Reshaping a nanobody against a HEPN domain protein

Target, a HEPN domain-containing protein from Candidatus Brocadiales: MIGKDFLTFAKTICRNDDEAARRTAVSRSYYALFHEVRSIVISAGIRIEKDASAHMKLVRYLKETGKGGIDDAKLVGKKLEDLREIRNAADYDLDDTAFNSKNTCALQYALAESSRNKLLSINNADLKRGLVAYARSVREY

Starting nanobody: QVQLVESGGGLVQAGGSLRLSCAASGFTIKDDVLYWYRQAPGKEREWVAAILDDGDVTEYADSVKGRFTISRDNAKNTVYLQMNSLKPEDTAVYYCYVRLGGKYWGQGTQVTVSA

Backbone model:
């Protein structure tokens, strides 16, 4: 199973009549991108813990690598951060009325899909090199 | 400092059109997702449209799909909402919105659609 499989599922339920299904789509859309980013970062030899610290570490790595000259990495990092915030609301804020809207939930799917496409458009060797350079600069390599 | 300033609202008859503008300052819109929201009297603020960076993806609320078009001009640091085939139920204050580590709203522009 890969992160894309979560996007495939989220697409099928992001407009569901059931709010719980729409919230699930929002959560799985985030985790689709999260796992795709995590796989790339780990494949570069960078340690990512299997705990809550991973979320902000991946965002930080993408944003900081983007500032180092890979602009699309910065854009993906911004989108990952935004998706994480709405995922937190989907998972924990049961009174949040944003999830009454099917189109709002489908937007989060579309954002995750667009961000994944942008991530995959980045030269893999360049991205890994930038990630490692940042990791060394903060003594995490 | 981040600012969003909406303009282009007004009074229009049903079936008419308006073009809203949102001028951004204090940041460059090129790399961000930009949103339009609206709030009718006595209702919660609701999402209307979004345009992702580079403009390759746009999304719309079901109630406006096919009638409204979101667009952006990065050189003018401005996002637009073209509203066609307006209905009385489109009457609301329209807000531009961006997320830049925090939530930033414009002051809003009133759109009134008369029957």

The site was a mostly helical face of the target. Leu75, Leu107, Ala110 and Leu111 offered nonpolar surface, beside polar Asn103 and Ser114, basic Lys78, Lys79 and Lys118, and acidic Asp82 and Glu85. Numbering is sequential along each chain, with no antibody scheme applied. All structures and binding changes here were computed, and none was measured.

The first design made the replacement L52Y in CDR2. The starting nanobody could not be placed reliably on the target, so Leu52 had no known partners. The predicted call on L52Y was weaker binding. The placement stayed uncertain, leaving no contacts to explain why, and the starting sequence remained the working design.

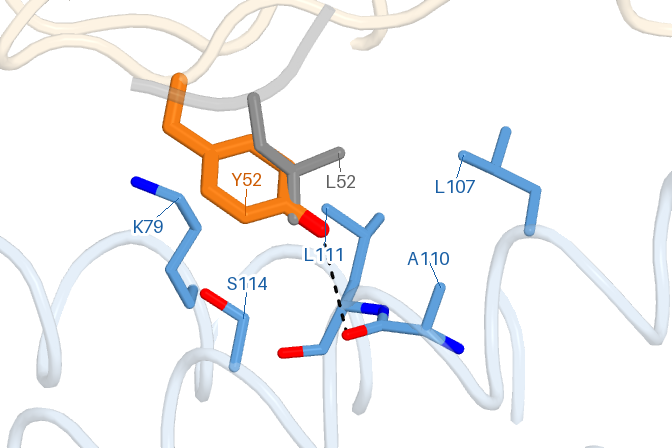
L52Y near target Lys79, Leu107 and Leu111, with the old side chain gray, the new one orange and target residues blue. Only one of the repeated predictions is pictured each time, with dashes for its possible hydrogen bonds; some don't hold up in repeat predictions, and the text doesn't count them.

Next came V33G in CDR1, where the valine likewise had no established contacts. Under V33G, predicted binding was worse, and the valine stayed. Again no dependable complex emerged, though glycine generally gives up packing surface and loosens a loop.

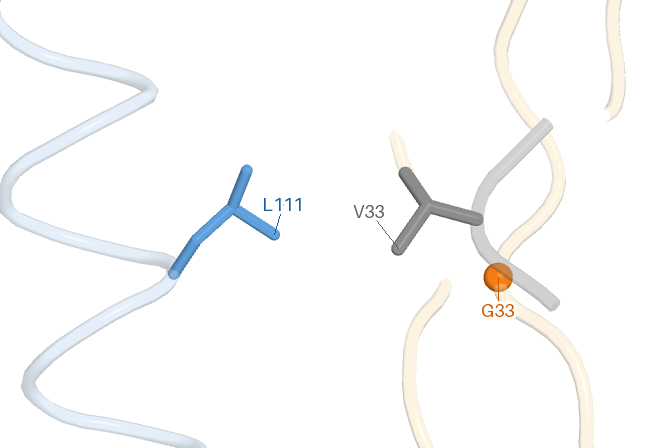
V33G beside target Leu111.

D32N in CDR1 was then paired with L100D in CDR3, both at positions without known partners. As I read the prediction, the pair was a gain for binding, and it became the working design. The nanobody now had a defined position, with its Asn32 hydrogen-bonded to target Lys78 and its Asp100 in a salt bridge to the same lysine. Both plausibly suited that positive charge, but their contributions could not be separated.

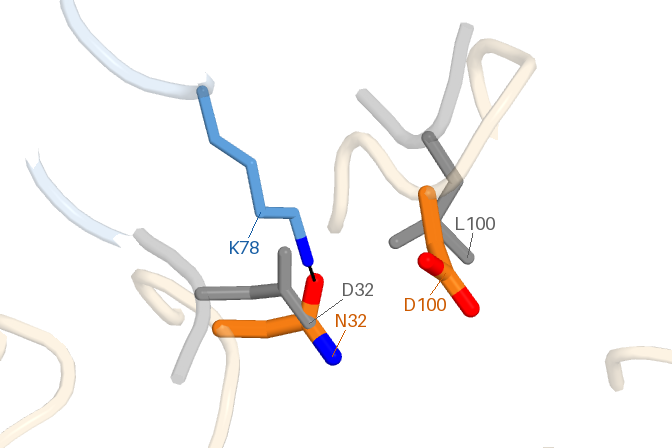
D32N and L100D with target Lys78.

The next design combined D31Q, L34M and L52N. Binder Asp31 had made a backbone hydrogen bond to target Lys78, Leu34 had no regular partner, and Leu52 lay against target Lys79 and Leu111. The computed result was much tighter binding, and all three were carried forward.

Gln31 rested on target Leu75, while Met34 still made no lasting contact. Asn52 kept touching Leu111 and hydrogen-bonded to Lys79 and Ser114. Nearby, binder Ala50 met target Leu107, Val57 met Ala110, and Asp56 bonded to Ser114, although contacts from Tyr35, Glu59 and Asp62 were lost. A small amide may have helped seat CDR2 on this mixed surface, but the credit belonged to the trio.

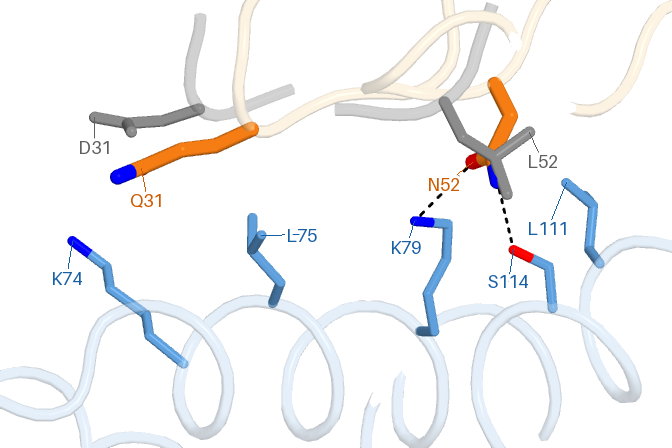
L52N and D31Q among target Lys74, Leu75, Lys79, Leu111 and Ser114.

D56R and R99D reversed two charges. Binder Asp56 had hydrogen-bonded to target Ser114, and Arg99 had a backbone hydrogen bond to Lys78 and a salt bridge with Glu85. Carrying both, the modelled complex appeared far less stable than the working design, and they were dropped. No reliable placement survived. Asp99 would have faced the target's acidic Asp82 and Glu85, so repulsion was plausible, though Arg56 could also have been responsible.

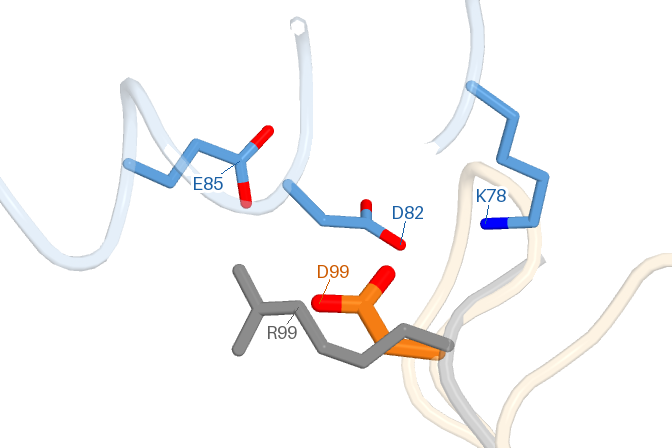
R99D, laid onto the earlier design's pose, near target Lys78, Asp82 and Glu85.

Y35R changed a CDR1 tyrosine that only grazed target Leu107. As for this replacement, the nanobody was predicted to bind much worse, and it was discarded. The complex became uncertain. So faint a contact hardly explained the loss, but a charge beside leucine may have been costly, or the ring may have supported the nanobody's own structure.

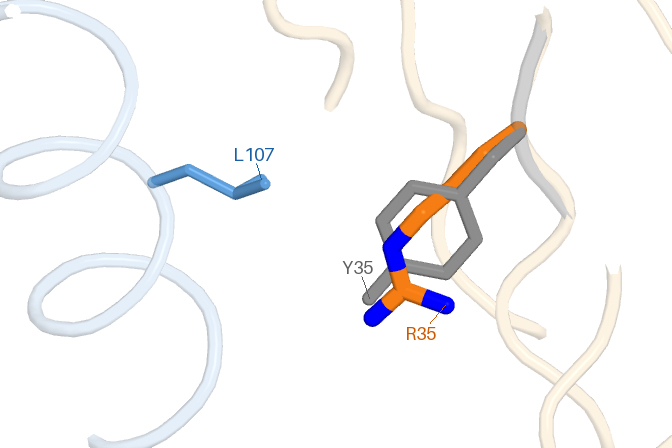
Y35R, laid onto the earlier design's pose, beside target Leu107.

N52Q lengthened the amide that bonded to target Lys79 and Ser114 and touched Leu111. The predicted call was worse binding, so Asn52 stayed. Gln52 kept the same partners, and new contacts appeared from binder Tyr35, Glu44 and Asp53. However, Ala50 left target Leu107, Asp56 left Ser114 and Val57 left Ala110. The extra methylene probably nudged the rest of CDR2 out of place.

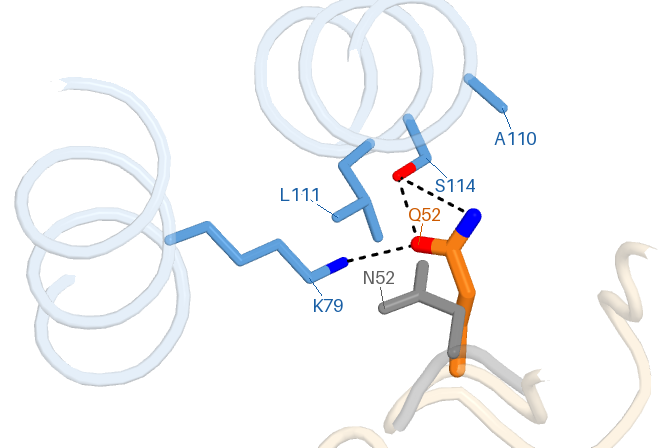
N52Q among target Lys79, Ala110, Leu111 and Ser114.

K30R, V33S and R99E came together. Binder Lys30 had brushed target Leu75, Val33 sat against Lys79 and Leu111, and Arg99 engaged Lys78 and Glu85. Under these replacements, predicted binding was far worse, and none was kept. The nanobody could no longer be positioned with confidence. Serine may have weakened a nonpolar contact, and glutamate may have repelled the target's acids, but neither was tested alone.

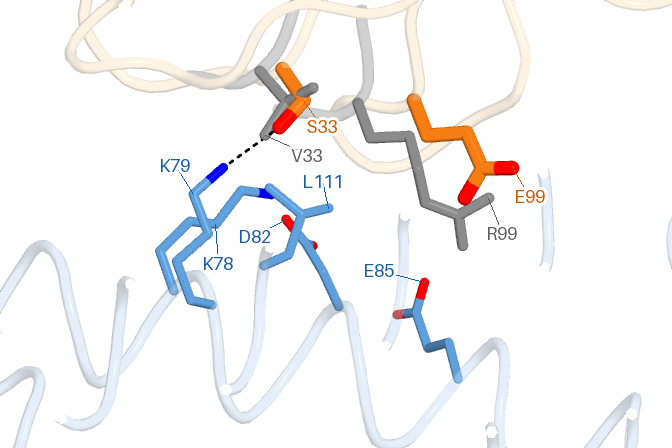
R99E and V33S with target Lys78, Lys79, Asp82, Glu85 and Leu111.

A50H, V57F and D100E each enlarged a side chain. Binder Ala50 had lain against target Leu107 and Val57 against Ala110 and Leu111, while Asp100 by now only skimmed Lys78. I read the prediction as a large loss for binding, and the working design stood. No trustworthy arrangement remained. Rings at positions 50 and 57 may have crowded the target helix, though Glu100 could not be ruled out.

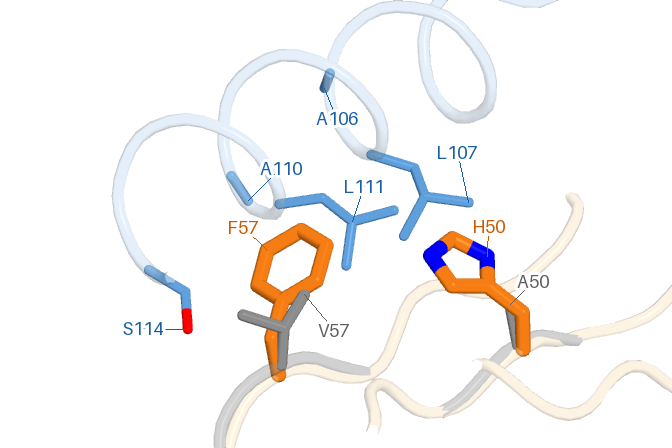
V57F and A50H, laid onto the earlier design's pose, against target Leu107, Ala110 and Leu111.

D56L put a nonpolar side chain in place of the aspartate bonded to target Ser114. Much weaker binding was computed, and Asp56 was retained. Leu56 found no consistent partner, and binder Val33 and Asn52 lost their contacts with target Lys79, although Trp47 reached Thr104. The hydrogen bond at position 56 probably helped hold its neighbours in register.

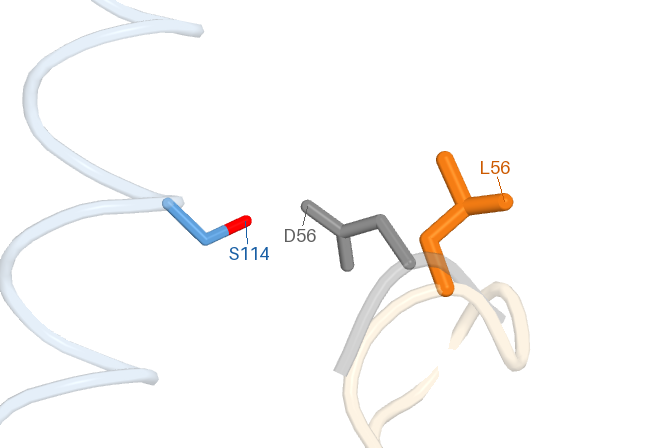
D56L beside target Ser114.

V57I added one carbon to the valine resting on target Ala110 and Leu111. Carrying it, the modelled complex appeared less stable than the working design, so it was set aside. Ile57 kept Ala110 but lost Leu111. Binder Arg99 gained contact with target Asp82, yet Ala50 left Leu107, and Asn52 and Asp56 lost their bonds to Ser114. The fit seemed too close for even this modest enlargement.

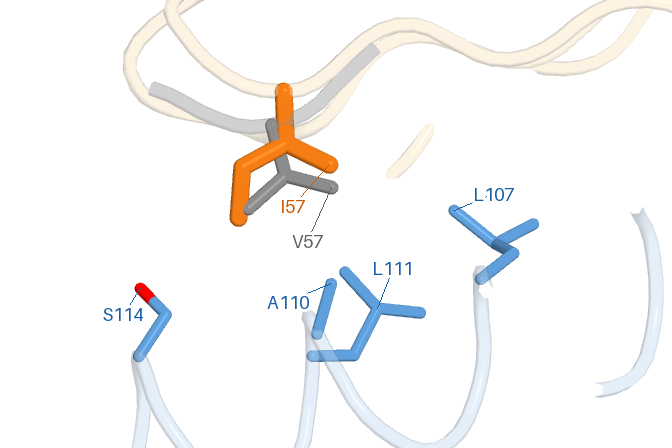
V57I among target Leu107, Ala110, Leu111 and Ser114.

D54E lengthened the aspartate that formed a salt bridge with target Lys118. With this replacement, the nanobody was expected to bind far worse, and Asp54 stayed. The complex lost its defined arrangement. Since the charge was unchanged, the reach of the side chain or its effect on loop shape probably mattered.

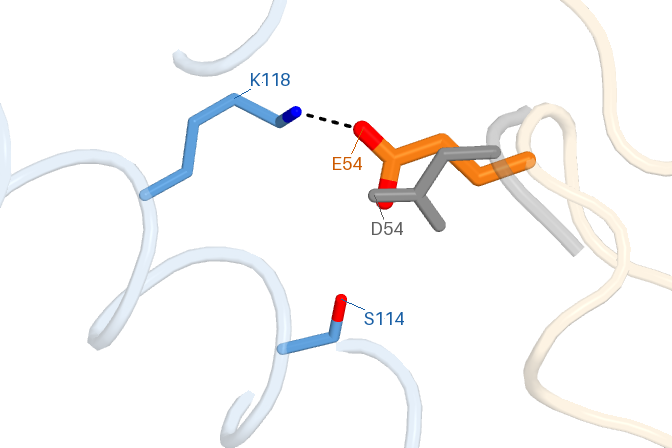
D54E near target Ser114 and Lys118.

R99M removed the charge that paired with target Glu85, at a residue whose backbone bonded to Lys78. The predicted call was better binding, and this became the working design. Met99 kept the backbone bond and lay along target Asp82 and Glu85. Binder Lys103 took over the salt bridge with Glu85, while Asn32 lost its bond to Lys78. Methionine apparently supplied useful packing while a neighbour supplied the charge.

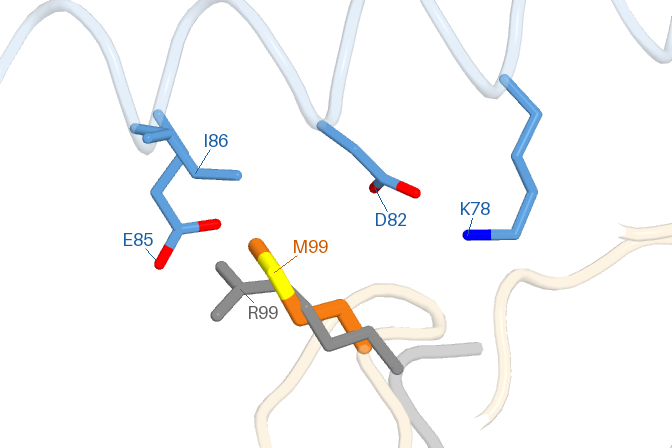
R99M among target Lys78, Asp82, Glu85 and Ile86.

D53H, D56S and V57I all altered CDR2. Binder Asp53 had formed a salt bridge with target Lys79, Asp56 bonded to Ser114, and Val57 touched Ala110 and Leu111. Under the three, predicted binding was much worse, and they were rejected. The nanobody shifted: His53 just reached target Ser114, Ser56 had no stable partner, and Ile57 moved onto Ala106 and Leu107. Binder Asp100 paired with Lys79 but also approached the like-charged Asp82. Losing the CDR2 acids probably allowed this slide.

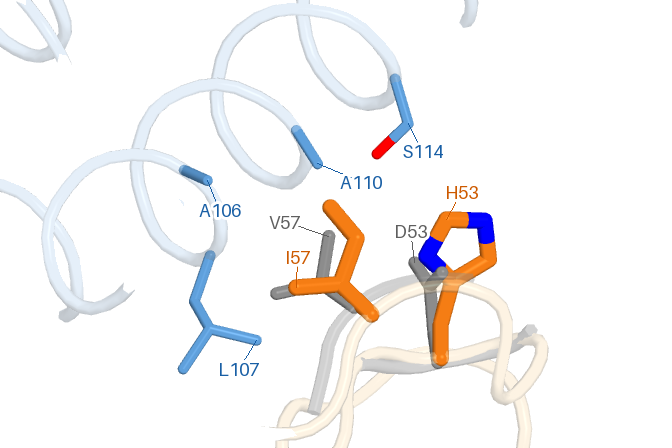
V57I and D53H, with the old binder laid onto the new pose, near target Ala106, Leu107, Ala110 and Ser114.

D53H was then made alone, again replacing the salt-bridge partner of target Lys79. To my reading, the prediction was a large loss for binding, and Asp53 remained. His53 leaned on Leu75 and Lys79, but binder Val33 and Asn52 lost Lys79, and Lys103 lost target Glu85. Packing apparently could not substitute for an acid that held the lysine in place.

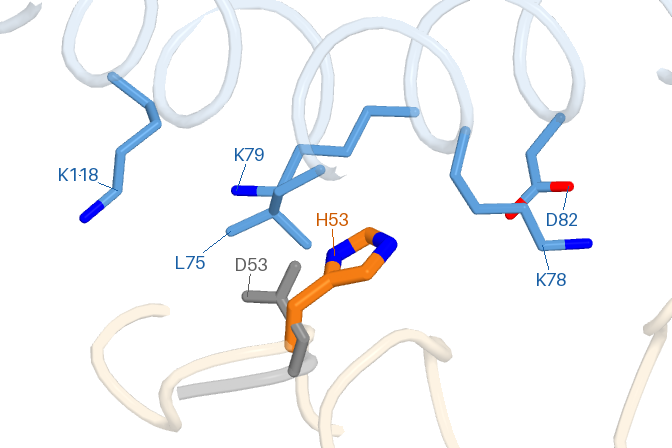
D53H with target Leu75, Lys78, Lys79 and Asp82.

Another design joined T28S to D56S and V57I. Binder Thr28 had no regular partner, Asp56 bonded to target Ser114, and Val57 lay on Ala110 and Leu111. Weaker binding was computed, and the set was not adopted. Neither serine made lasting contact. Ile57 kept the valine's partners, but Asn52 lost Lys79, Leu111 and Ser114, suggesting again that the CDR2 residues depended on one another.

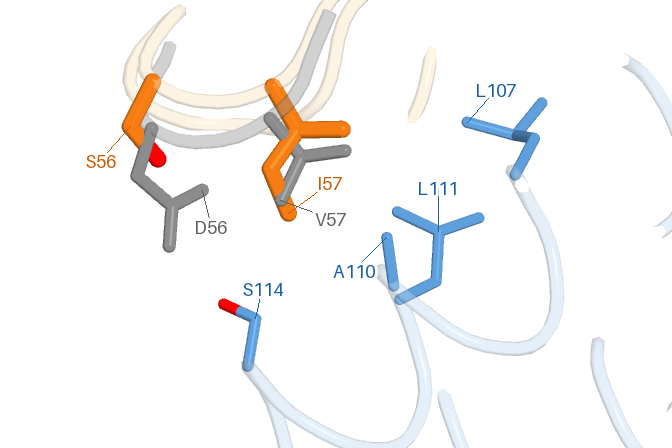
V57I and D56S near target Leu107, Ala110, Leu111 and Ser114.

N32D and D53N moved a negative charge from CDR2 to CDR1. Binder Asn32 had only light contact with target Lys78, while Asp53 paired with Lys79. Carrying both, the modelled complex appeared far less stable than the working design, and neither was kept. Its placement became uncertain. Neutralising Asp53 was a likely cause, in line with D53H, but N32D may have contributed.

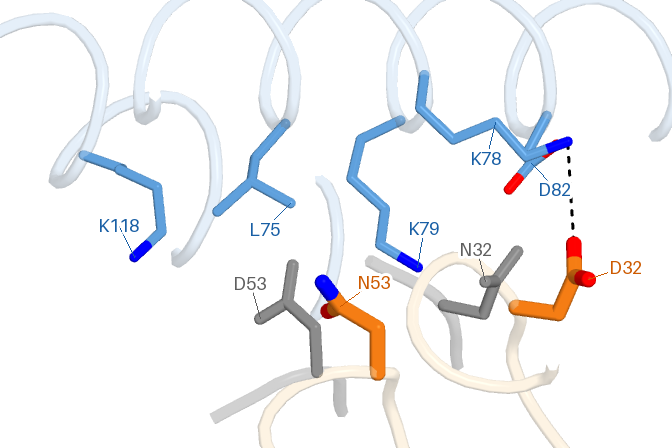
D53N and N32D near target Leu75, Lys78, Lys79 and Asp82.

The best design overall carried D31Q, D32N, L34M, L52N, R99M and L100D. It had a confidently modelled interface and was predicted to bind far better than the start.

Its sequence: QVQLVESGGGLVQAGGSLRLSCAASGFTIKQNVMYWYRQAPGKEREWVAAINDDGDVTEYADSVKGRFTISRDNAKNTVYLQMNSLKPEDTAVYYCYVMDGGKYWGQGTQVTVSA

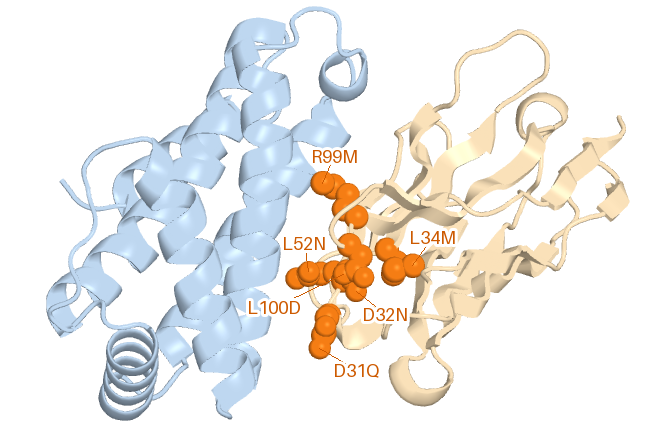
The whole final complex, with the target pale blue, the binder pale orange and side chains that differ from the start as orange spheres.

Against this target, the predictions favored a compact, acidic CDR2. Binder Asp53 paired with target Lys79, Asp54 with Lys118 and Asp56 with Ser114, while the short amide of Asn52 linked Lys79 and Ser114. Small nonpolar side chains at binder positions 33, 50 and 57 covered the patch formed by target Leu107, Ala110 and Leu111.

In CDR3, the favored arrangement had methionine at 99 along target Asp82 and Glu85, Asp100 facing Lys78, and Lys103 facing Glu85. Binder Gln31 covered target Lys74 and Leu75, Glu59 paired with Arg15, and framework Trp47, Tyr60 and Asp62 met Asn103, although these contacts were not tested individually.

The predictions disfavored removing the acids at binder positions 53 and 56, lengthening residues 52, 54 or 57, and putting glycine at 33 or arginine at 35. Acids at 99 and rings at 50 and 57 also looked unpromising, though they appeared only in combinations. Even replacements that preserved a side chain's chemistry were predicted to weaken binding when they disturbed the fit of CDR2.